Changing an antibody Fv against a Vibrio helix-turn-helix protein

The target was a DNA-binding helix-turn-helix domain-containing protein from Vibrio, possibly just one domain of it. Its site comprised a short loop and the helices around it, with nonpolar side chains among many charged ones.

Target sequence: MCCCTGRSRHLIDQPKIRELIQAQLVEVGSTKATHDLSYVMKVVEDLLIDETVIHTRGNITKAARFLGMNRGTLRAKYERLLQSRRDLHLNSSRKAM

Starting heavy and light variable domains: VH: QVQLVQSGAEVKKPGSSVKVSCKASGGSLSDNAVSWVRQAPGQGLEWMGWIIVAFDIANYAQKFQGRVIITADESSNTAYMELNSLKSEDTAVYYCAKWEVEDSLSGGYTKETLRAIWGQGTMVTVSS VL: DIVLTQTPLSLPVSLGDQASISCRSSQSLDAGNGDTDLHWYLQKPGQSPKLLIYKVSNRESGVPDRFSGSGSGTDFTLKISRVEAEDLGVYFCSQIGITLRETFGAGTKLELK

Co-folded model of the target and the binder:
Amino acid sequence: MCCCTGRSRHLIDQPKIRELIQAQLVEVGSTKATHDLSYVMKVVEDLLIDETVIHTRGNITKAARFLGMNRGTLRAKYERLLQSRRDLHLNSSRKAM
Amino acid sequence: QVQLVQSGAEVKKPGSSVKVSCKASGGSLSDNAVSWVRQAPGQGLEWMGWIIVAFDIANYAQKFQGRVIITADESSNTAYMELNSLKSEDTAVYYCAKWEVEDSLSGGYTKETLRAIWGQGTMVTVSS
Amino acid sequence: DIVLTQTPLSLPVSLGDQASISCRSSQSLDAGNGDTDLHWYLQKPGQSPKLLIYKVSNRESGVPDRFSGSGSGTDFTLKISRVEAEDLGVYFCSQIGITLRETFGAGTKLELK
């Protein structure tokens, strides 16, 4: 049985996502610094989790169900997401608000 | 029908702390995030932070980071906001609030409806 | 760090007038199919804020159909087709953003001329 979520009518814009990834690859190739592309997957996952938690207004049972993720895993990832955004803010706090 | 009932008004001296309670009835605080919002006299609304009670995780507005502690006691269905090192500028009405998200009963792809539940507010006056 | 700017800050009206209140965000609030987390509240003197419109254009239960919301991107509007005495008070827009962080507009006071 196909439960069948073979596609979404709210379709992720795959051409746009491809374009963004290609741009990131060009940027990595053009810099002389050491690079770690694994952050791309982290960014995508963090965005998915954050948008889902926003959508459910913090209802973790629903968010976990939507993500196909057990609650313990979601808690750990969400806490790291919050800490990561806190750390990034501190690192960039030199900018005027 | 969910209701949020807050503790009574308080008068505090500068440098002290206040802890406001927010008790839910007719529903659980654990279902959705609980937010704290304040309003100085004649001023607008200022978001202070939230707690996801089921995870015991809180998140704070930058302005209040380090001064505010938001907690909850799931067994008493009560959230708390503690504000430390009070200044006269902290004189305000403090509200707890939560959203409720309900899926449509019509089936198929659900349409979400939102309700906002606010406590009655707690006046905190900081004066010498 | 999204800022919501409401105009006007004060809106004097006569009963029966149409009223229009603007809320502009510092960044786009677009969320695909219209699920933008931009909301409108009414606060009457001595009361807690009461939700009127959620997600741009959806009236909460019990809110009269003379209230309507619209907009997209950075520009949003609340309209009241025929102002009644019970509509007087301060209207706030709000938005929910990254990590469930909320911001509010400064408010628009709807008052009699």

Structures and binding effects were all computed, not measured. Numbering ran sequentially along each chain, without an antibody scheme. Binder residues are marked heavy or light, and each variant was built on and compared with the working design, the best so far.

At the start, heavy CDR-H1 and CDR-H3 met the target loop, Arg57 to Asn59, while CDR-H2 lay against target Ile60, Leu74, Arg75, Tyr78 and Leu82. Light CDR-L3 reached target Asp50, Ile54, Arg57, Leu82 and Arg85.

Light D35H/L100M was predicted to strengthen binding and became the working design. In CDR-L3, leucine had packed against target Ile54 and Arg57, and the longer, flexible methionine also reached Val53 and Gly58. Light position 35 made no stable contact before or after, so better filling of this patch was the likelier cause, though it was not isolated.

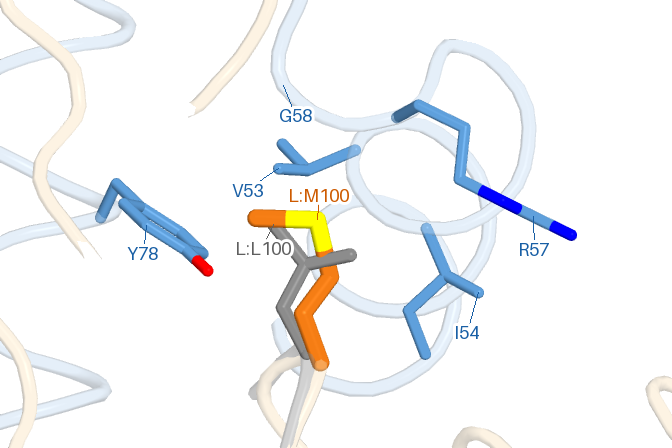
Light L100M beside target Val53, Ile54, Arg57 and Gly58, with the old side chain gray, the new one orange and target residues blue. These views use one predicted model apiece and draw its polar contacts as dashes; the text goes by what most predictions agree on, which may be fewer bonds.

Heavy D31R/F55Y ranked far lower, with no reliable binding geometry. Heavy Asp31 had made a backbone hydrogen bond to target Asn59, and heavy Phe55 had packed against target Ile60, Leu74 and Arg75. Positive charge near a basic surface, or a hydroxyl in a nonpolar contact, could have been responsible.

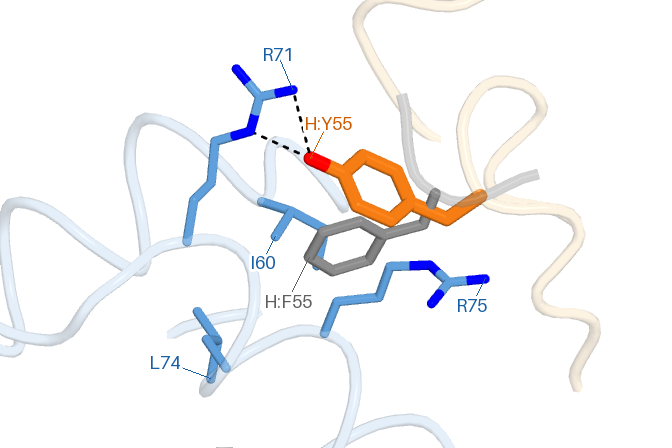
Heavy F55Y with target Ile60, Arg71, Leu74 and Arg75.

Heavy I57R with light H39F was strongly disfavored by the calculation and left the complex uncertain. Heavy Ile57 had rested on target Arg75 and Glu79, while light His39 grazed target Arg57. The new arginine may have been repelled by target Arg75, and phenylalanine could not hydrogen bond as histidine can.

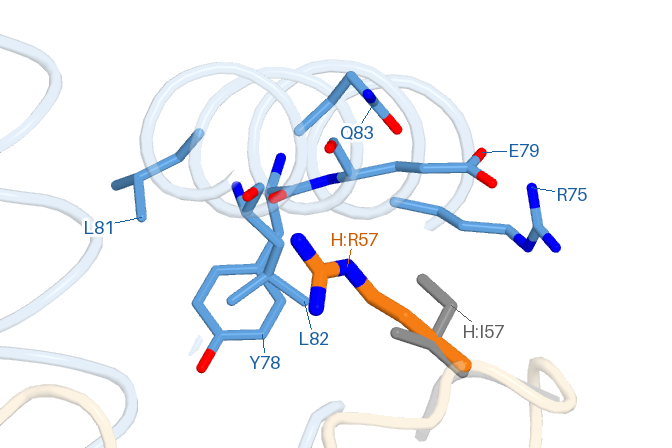
Heavy I57R, overlaid on the earlier pose, near target Arg75, Tyr78 and Glu79.

Heavy I57E/L114E with light M100T was predicted to be very damaging, and no dependable pose emerged. Three nonpolar side chains became polar: heavy Ile57 on target Arg75 and Glu79, heavy Leu114 at the edge of target Arg57, and light Met100. Threonine was probably too short for methionine's patch, and nearby arginines evidently did not make the glutamates adequate compensation.

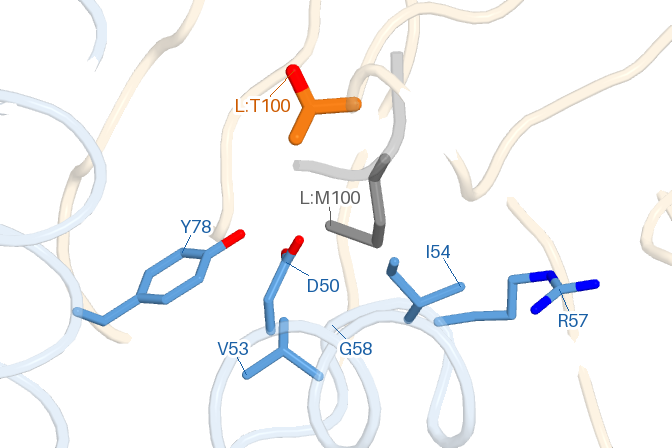
Light M100T, overlaid on the earlier pose, with target Val53, Ile54, Arg57 and Gly58.

For heavy F55W with light T99S/M100L, predicted binding was reduced. The larger tryptophan added target Tyr78 to the phenylalanine's contacts. Light Ser99 kept the backbone hydrogen bond to target Asp50 and traded packing on Leu82 and Arg85 for a hydrogen bond to Arg85. Light Leu100 gave up target Val53 and Gly58, a plausible cost, and heavy Val101 lost a backbone hydrogen bond to target Lys62.

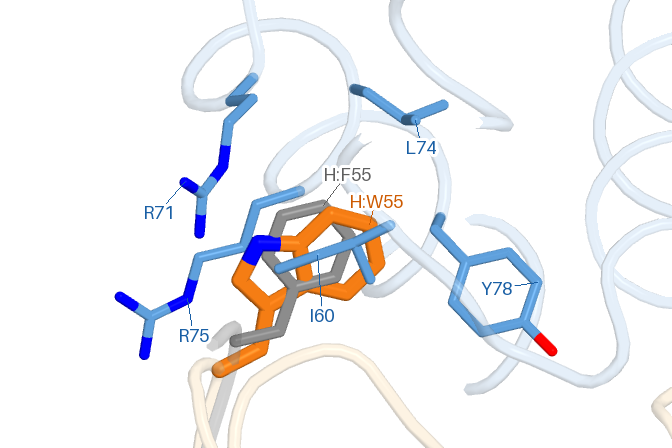
Heavy F55W among target Ile60, Leu74, Arg75 and Tyr78.

Heavy N59H with light D37N/I96V ranked lower. The histidine packed more closely on target Leu82, but the salt bridge from light position 37 to target Arg57 became a neutral hydrogen bond. The shorter light Val96 also left that arginine and only brushed target Ile54. Loosening two contacts to one arginine may have outweighed the gain.

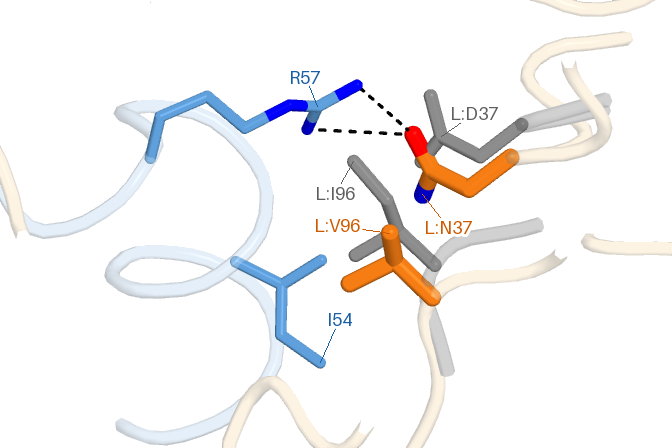
Light D37N/I96V beside target Ile54 and Arg57.

Heavy F55R with light I96W/T99I was predicted to weaken binding greatly, and the Fv could not be placed with confidence. Arginine replaced the ring beside target Ile60, Leu74 and Arg75, risking repulsion. Tryptophan may have crowded the space where light Ile96 met target Arg57, while isoleucine removed a hydroxyl near target Arg85.

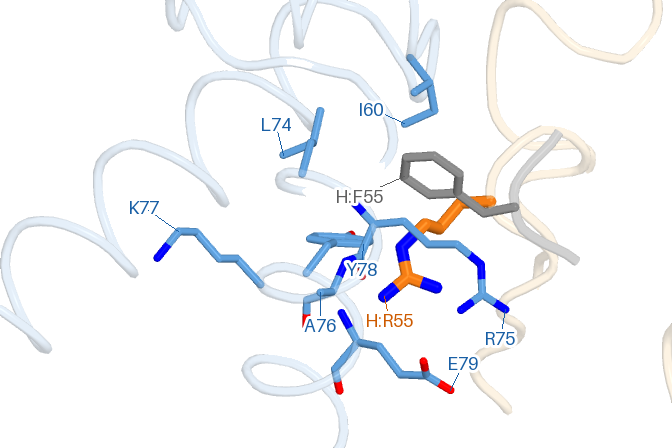
Heavy F55R, overlaid on the earlier pose, near target Ile60, Leu74, Arg75 and Tyr78.

Heavy N32F/A33T/I52E with light I96L ranked much lower and gave no trustworthy pose. Heavy Asn32 and Ala33 had hydrogen bonded to the backbone of target Thr56 and Arg57, where added bulk could interfere. Glutamate put a charge where heavy Ile52 had packed on target Gly58, Ile60 and Tyr78, and leucine reshaped a contact with target Arg57. No single cause could be separated.

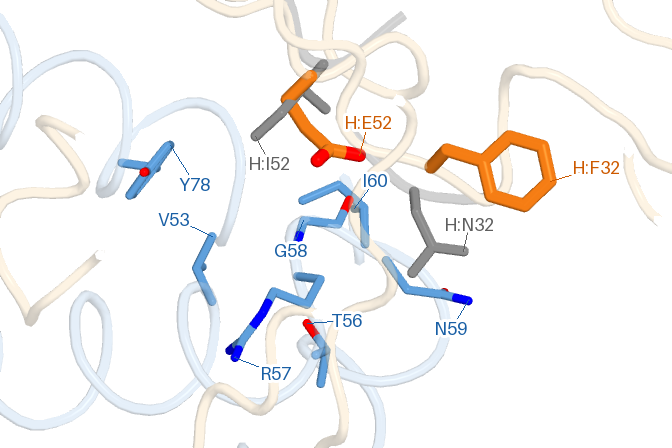
Heavy I52E/N32F, overlaid on the earlier pose, with target Thr56 through Ile60 and Tyr78.

Heavy F55W with light A31Y/I98G was favored by the calculation and became the working design. Tryptophan again retained the packing on target Ile60, Leu74 and Arg75 and the backbone hydrogen bond to Arg75, while adding Tyr78. Light Tyr31 made no lasting contact, and light Gly98 gave up packing on target Arg85, only skimming Asp50 and Ile54. The broader ring plausibly helped, now with light Met100 retained, although glycine could also have relaxed CDR-L3.

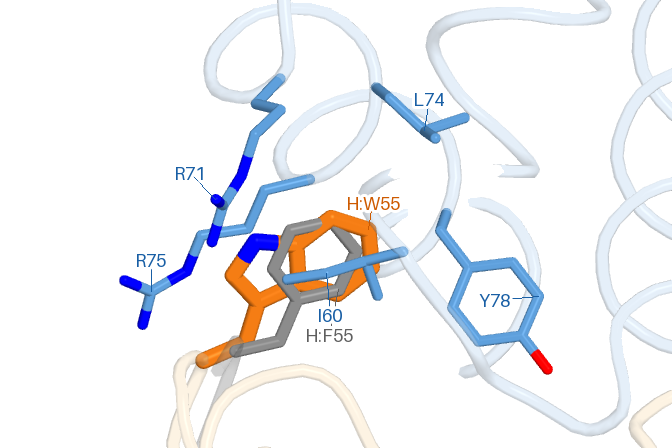
Heavy F55W with target Ile60, Arg71, Leu74, Arg75 and Tyr78.

With heavy A54S and light T99S, predicted binding was essentially unchanged, and the working design stayed. In CDR-H2, serine loosened alanine's contact with target Ile60 and grazed Arg71. Light Ser99, lacking threonine's methyl, exchanged packing on target Leu82 for a hydrogen bond to Arg85. These small effects may have balanced.

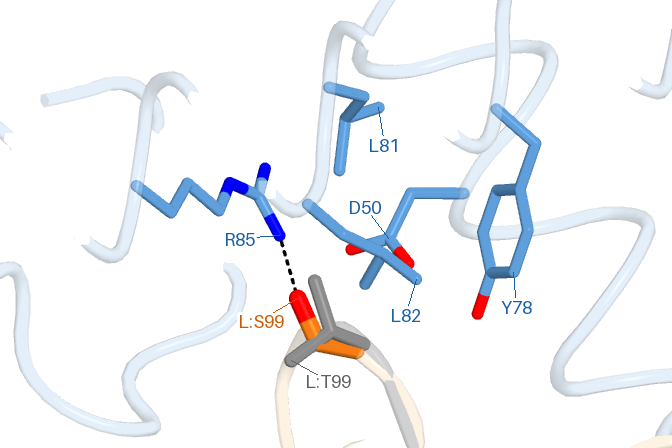
Light T99S among target Asp50, Leu82 and Arg85.

Heavy D31I/I52S/W99Y with light D37N was predicted to be highly damaging, with no settled pose. Heavy Asp31 and Ile52 had by then only lightly touched the region around target Gly58 and Ile60. Heavy Trp99 had packed on target Arg57, and light Asp37 had paired with its charge. A smaller ring and a lost charge may together have undermined the hold on that arginine.

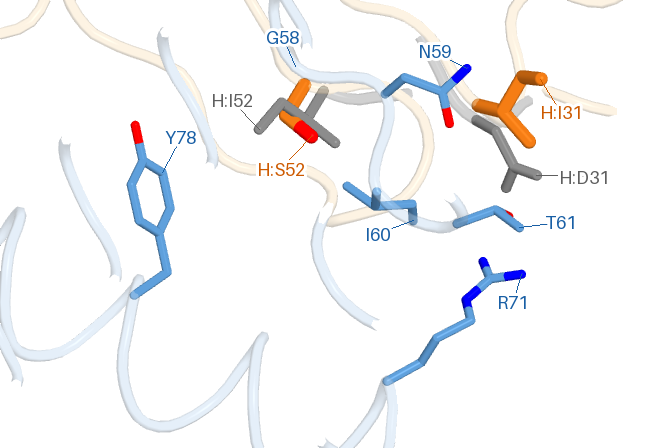
Heavy D31I/I52S, overlaid on the earlier pose, near target Gly58, Asn59, Ile60 and Tyr78.

Heavy I57V with light G97W/T99S was predicted to weaken binding. The shorter valine kept target Glu79 but lost Arg75. Light Trp97, like glycine, only skimmed target Ile54, and light Ser99 again bonded to target Arg85. Reduced packing or an awkward bulky residue in CDR-L3 could explain the decline.

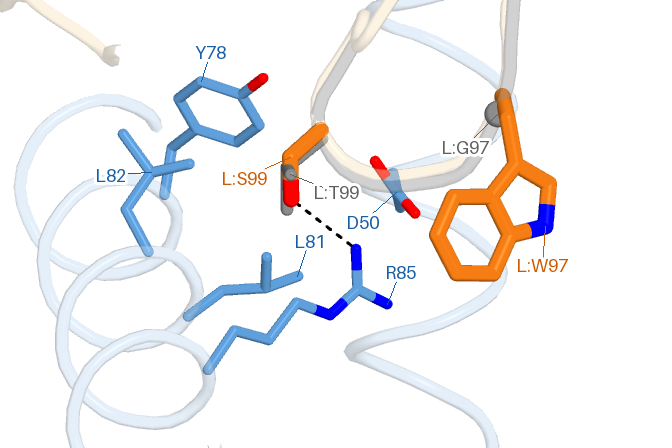
Light T99S/G97W with target Asp50, Tyr78, Leu82 and Arg85.

Heavy V101E with light N33Y/E60Q ranked far lower. In CDR-H3, valine had packed on target Thr56 and Arg57, whereas glutamate formed salt bridges with Arg57 and Lys62 and a hydrogen bond to Asn59. Light Tyr33 picked up target Leu11, and light position 60 remained out of contact. The pose shifted, however: heavy Trp50 moved from target Tyr78 toward the loop, and light Thr99 lost target Asp50 and Leu82. The new salt bridges apparently did not repay those losses.

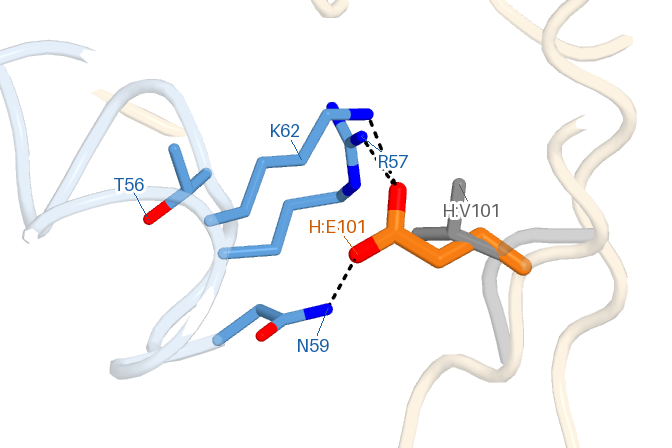
Heavy V101E, with the old binder overlaid on the new pose, beside target Thr56, Arg57, Asn59 and Lys62.

Heavy A33M/I52L/Y109W was heavily disfavored by the calculation, leaving the binding mode unresolved. Heavy Ala33 and Ile52 had sat in light contact around target Gly58, and heavy Tyr109 had packed on target Met1. Longer or differently branched side chains may not have fitted against the target loop.

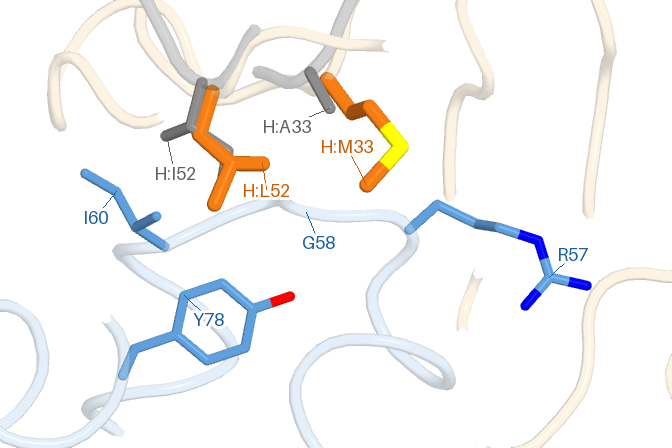
Heavy I52L/A33M, overlaid on the earlier pose, with target Arg57, Gly58, Ile60 and Tyr78.

Heavy V101E with light D37N/T99S was predicted to be tolerated, ranking about level, and was not kept. Heavy Glu101 again paired with target Arg57 and Lys62, this time with the Asp50 bond preserved by light Ser99, which also bonded to target Arg85. Target Arg57 lost light Asn37 and Ile96 as partners, gained a salt bridge to heavy Glu112 and approached the like-charged light Lys55. Glutamate alone therefore seemed unlikely to explain the earlier large drop.

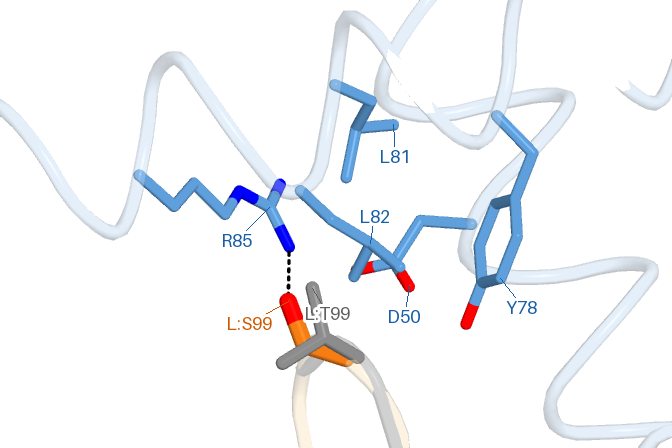
Light T99S near target Asp50, Leu81, Leu82 and Arg85.

Heavy E112L with light G34Y/D37N/T99S improved predicted binding and was carried forward. Leucine gave up glutamate's hydrogen bond to target His55 but kept packing on its ring, and light Tyr34 made a new, glancing contact with target Glu51. Light Asn37 held target Arg57 by a hydrogen bond in place of the salt bridge, and light Ser99 bonded to target Arg85. Those two changes had appeared before without a net gain, hinting at a role for the leucine or tyrosine, but neither was isolated.

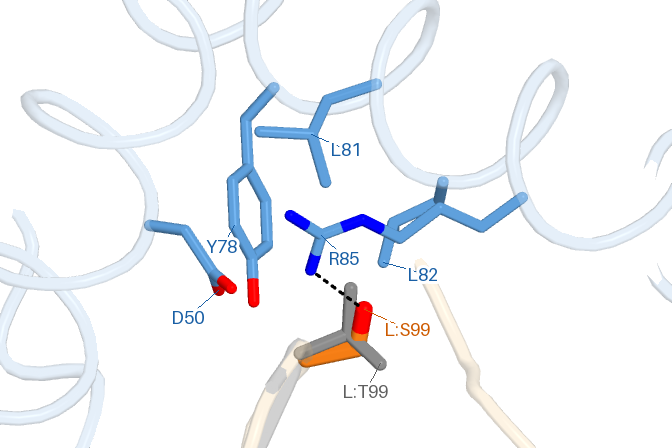
Light T99S with target Asp50, Tyr78, Leu82 and Arg85.

That variant was the best overall. It ranked far above the start, had a confidently predicted interface, and carried heavy F55W/E112L and light A31Y/G34Y/D35H/D37N/I98G/T99S/L100M.

Final sequences: VH: QVQLVQSGAEVKKPGSSVKVSCKASGGSLSDNAVSWVRQAPGQGLEWMGWIIVAWDIANYAQKFQGRVIITADESSNTAYMELNSLKSEDTAVYYCAKWEVEDSLSGGYTKLTLRAIWGQGTMVTVSS VL: DIVLTQTPLSLPVSLGDQASISCRSSQSLDYGNYHTNLHWYLQKPGQSPKLLIYKVSNRESGVPDRFSGSGSGTDFTLKISRVEAEDLGVYFCSQIGGSMRETFGAGTKLELK

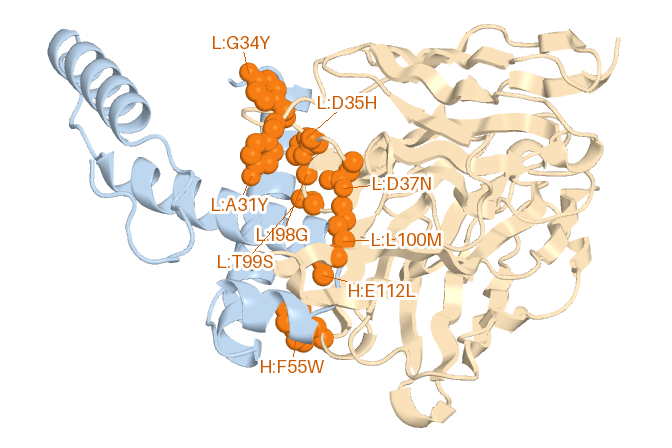
The whole final complex, with the target pale blue, the binder pale orange and side chains that differ from the start as orange spheres.

The predictions favored surrounding target Arg57 with nonpolar packing from heavy Trp99, Val101 and Leu114 and light Ile96, plus hydrogen bonds from light Asn37 and His39. A salt bridge there was not required. They favored a long, flexible nonpolar side chain at light 100 for target Val53, Ile54 and Gly58, and a large aromatic at heavy 55 for target Ile60, Leu74, Arg75 and Tyr78, supported by heavy Trp50, Ile52 and Ile57. At the margins, heavy Leu112 covered target His55, a small hydroxyl residue at light 99 linked target Asp50 and Arg85, and heavy Asp31 and Asp103 paired with target Arg71, Lys62 and Arg65.

The calculations disfavored variants that put charge at heavy 52, 55 or 57, added bulk at heavy 32 or 33, shortened light Met100, or replaced light Ile96. Because all changes came in groups, these cautions remained inferences about each position.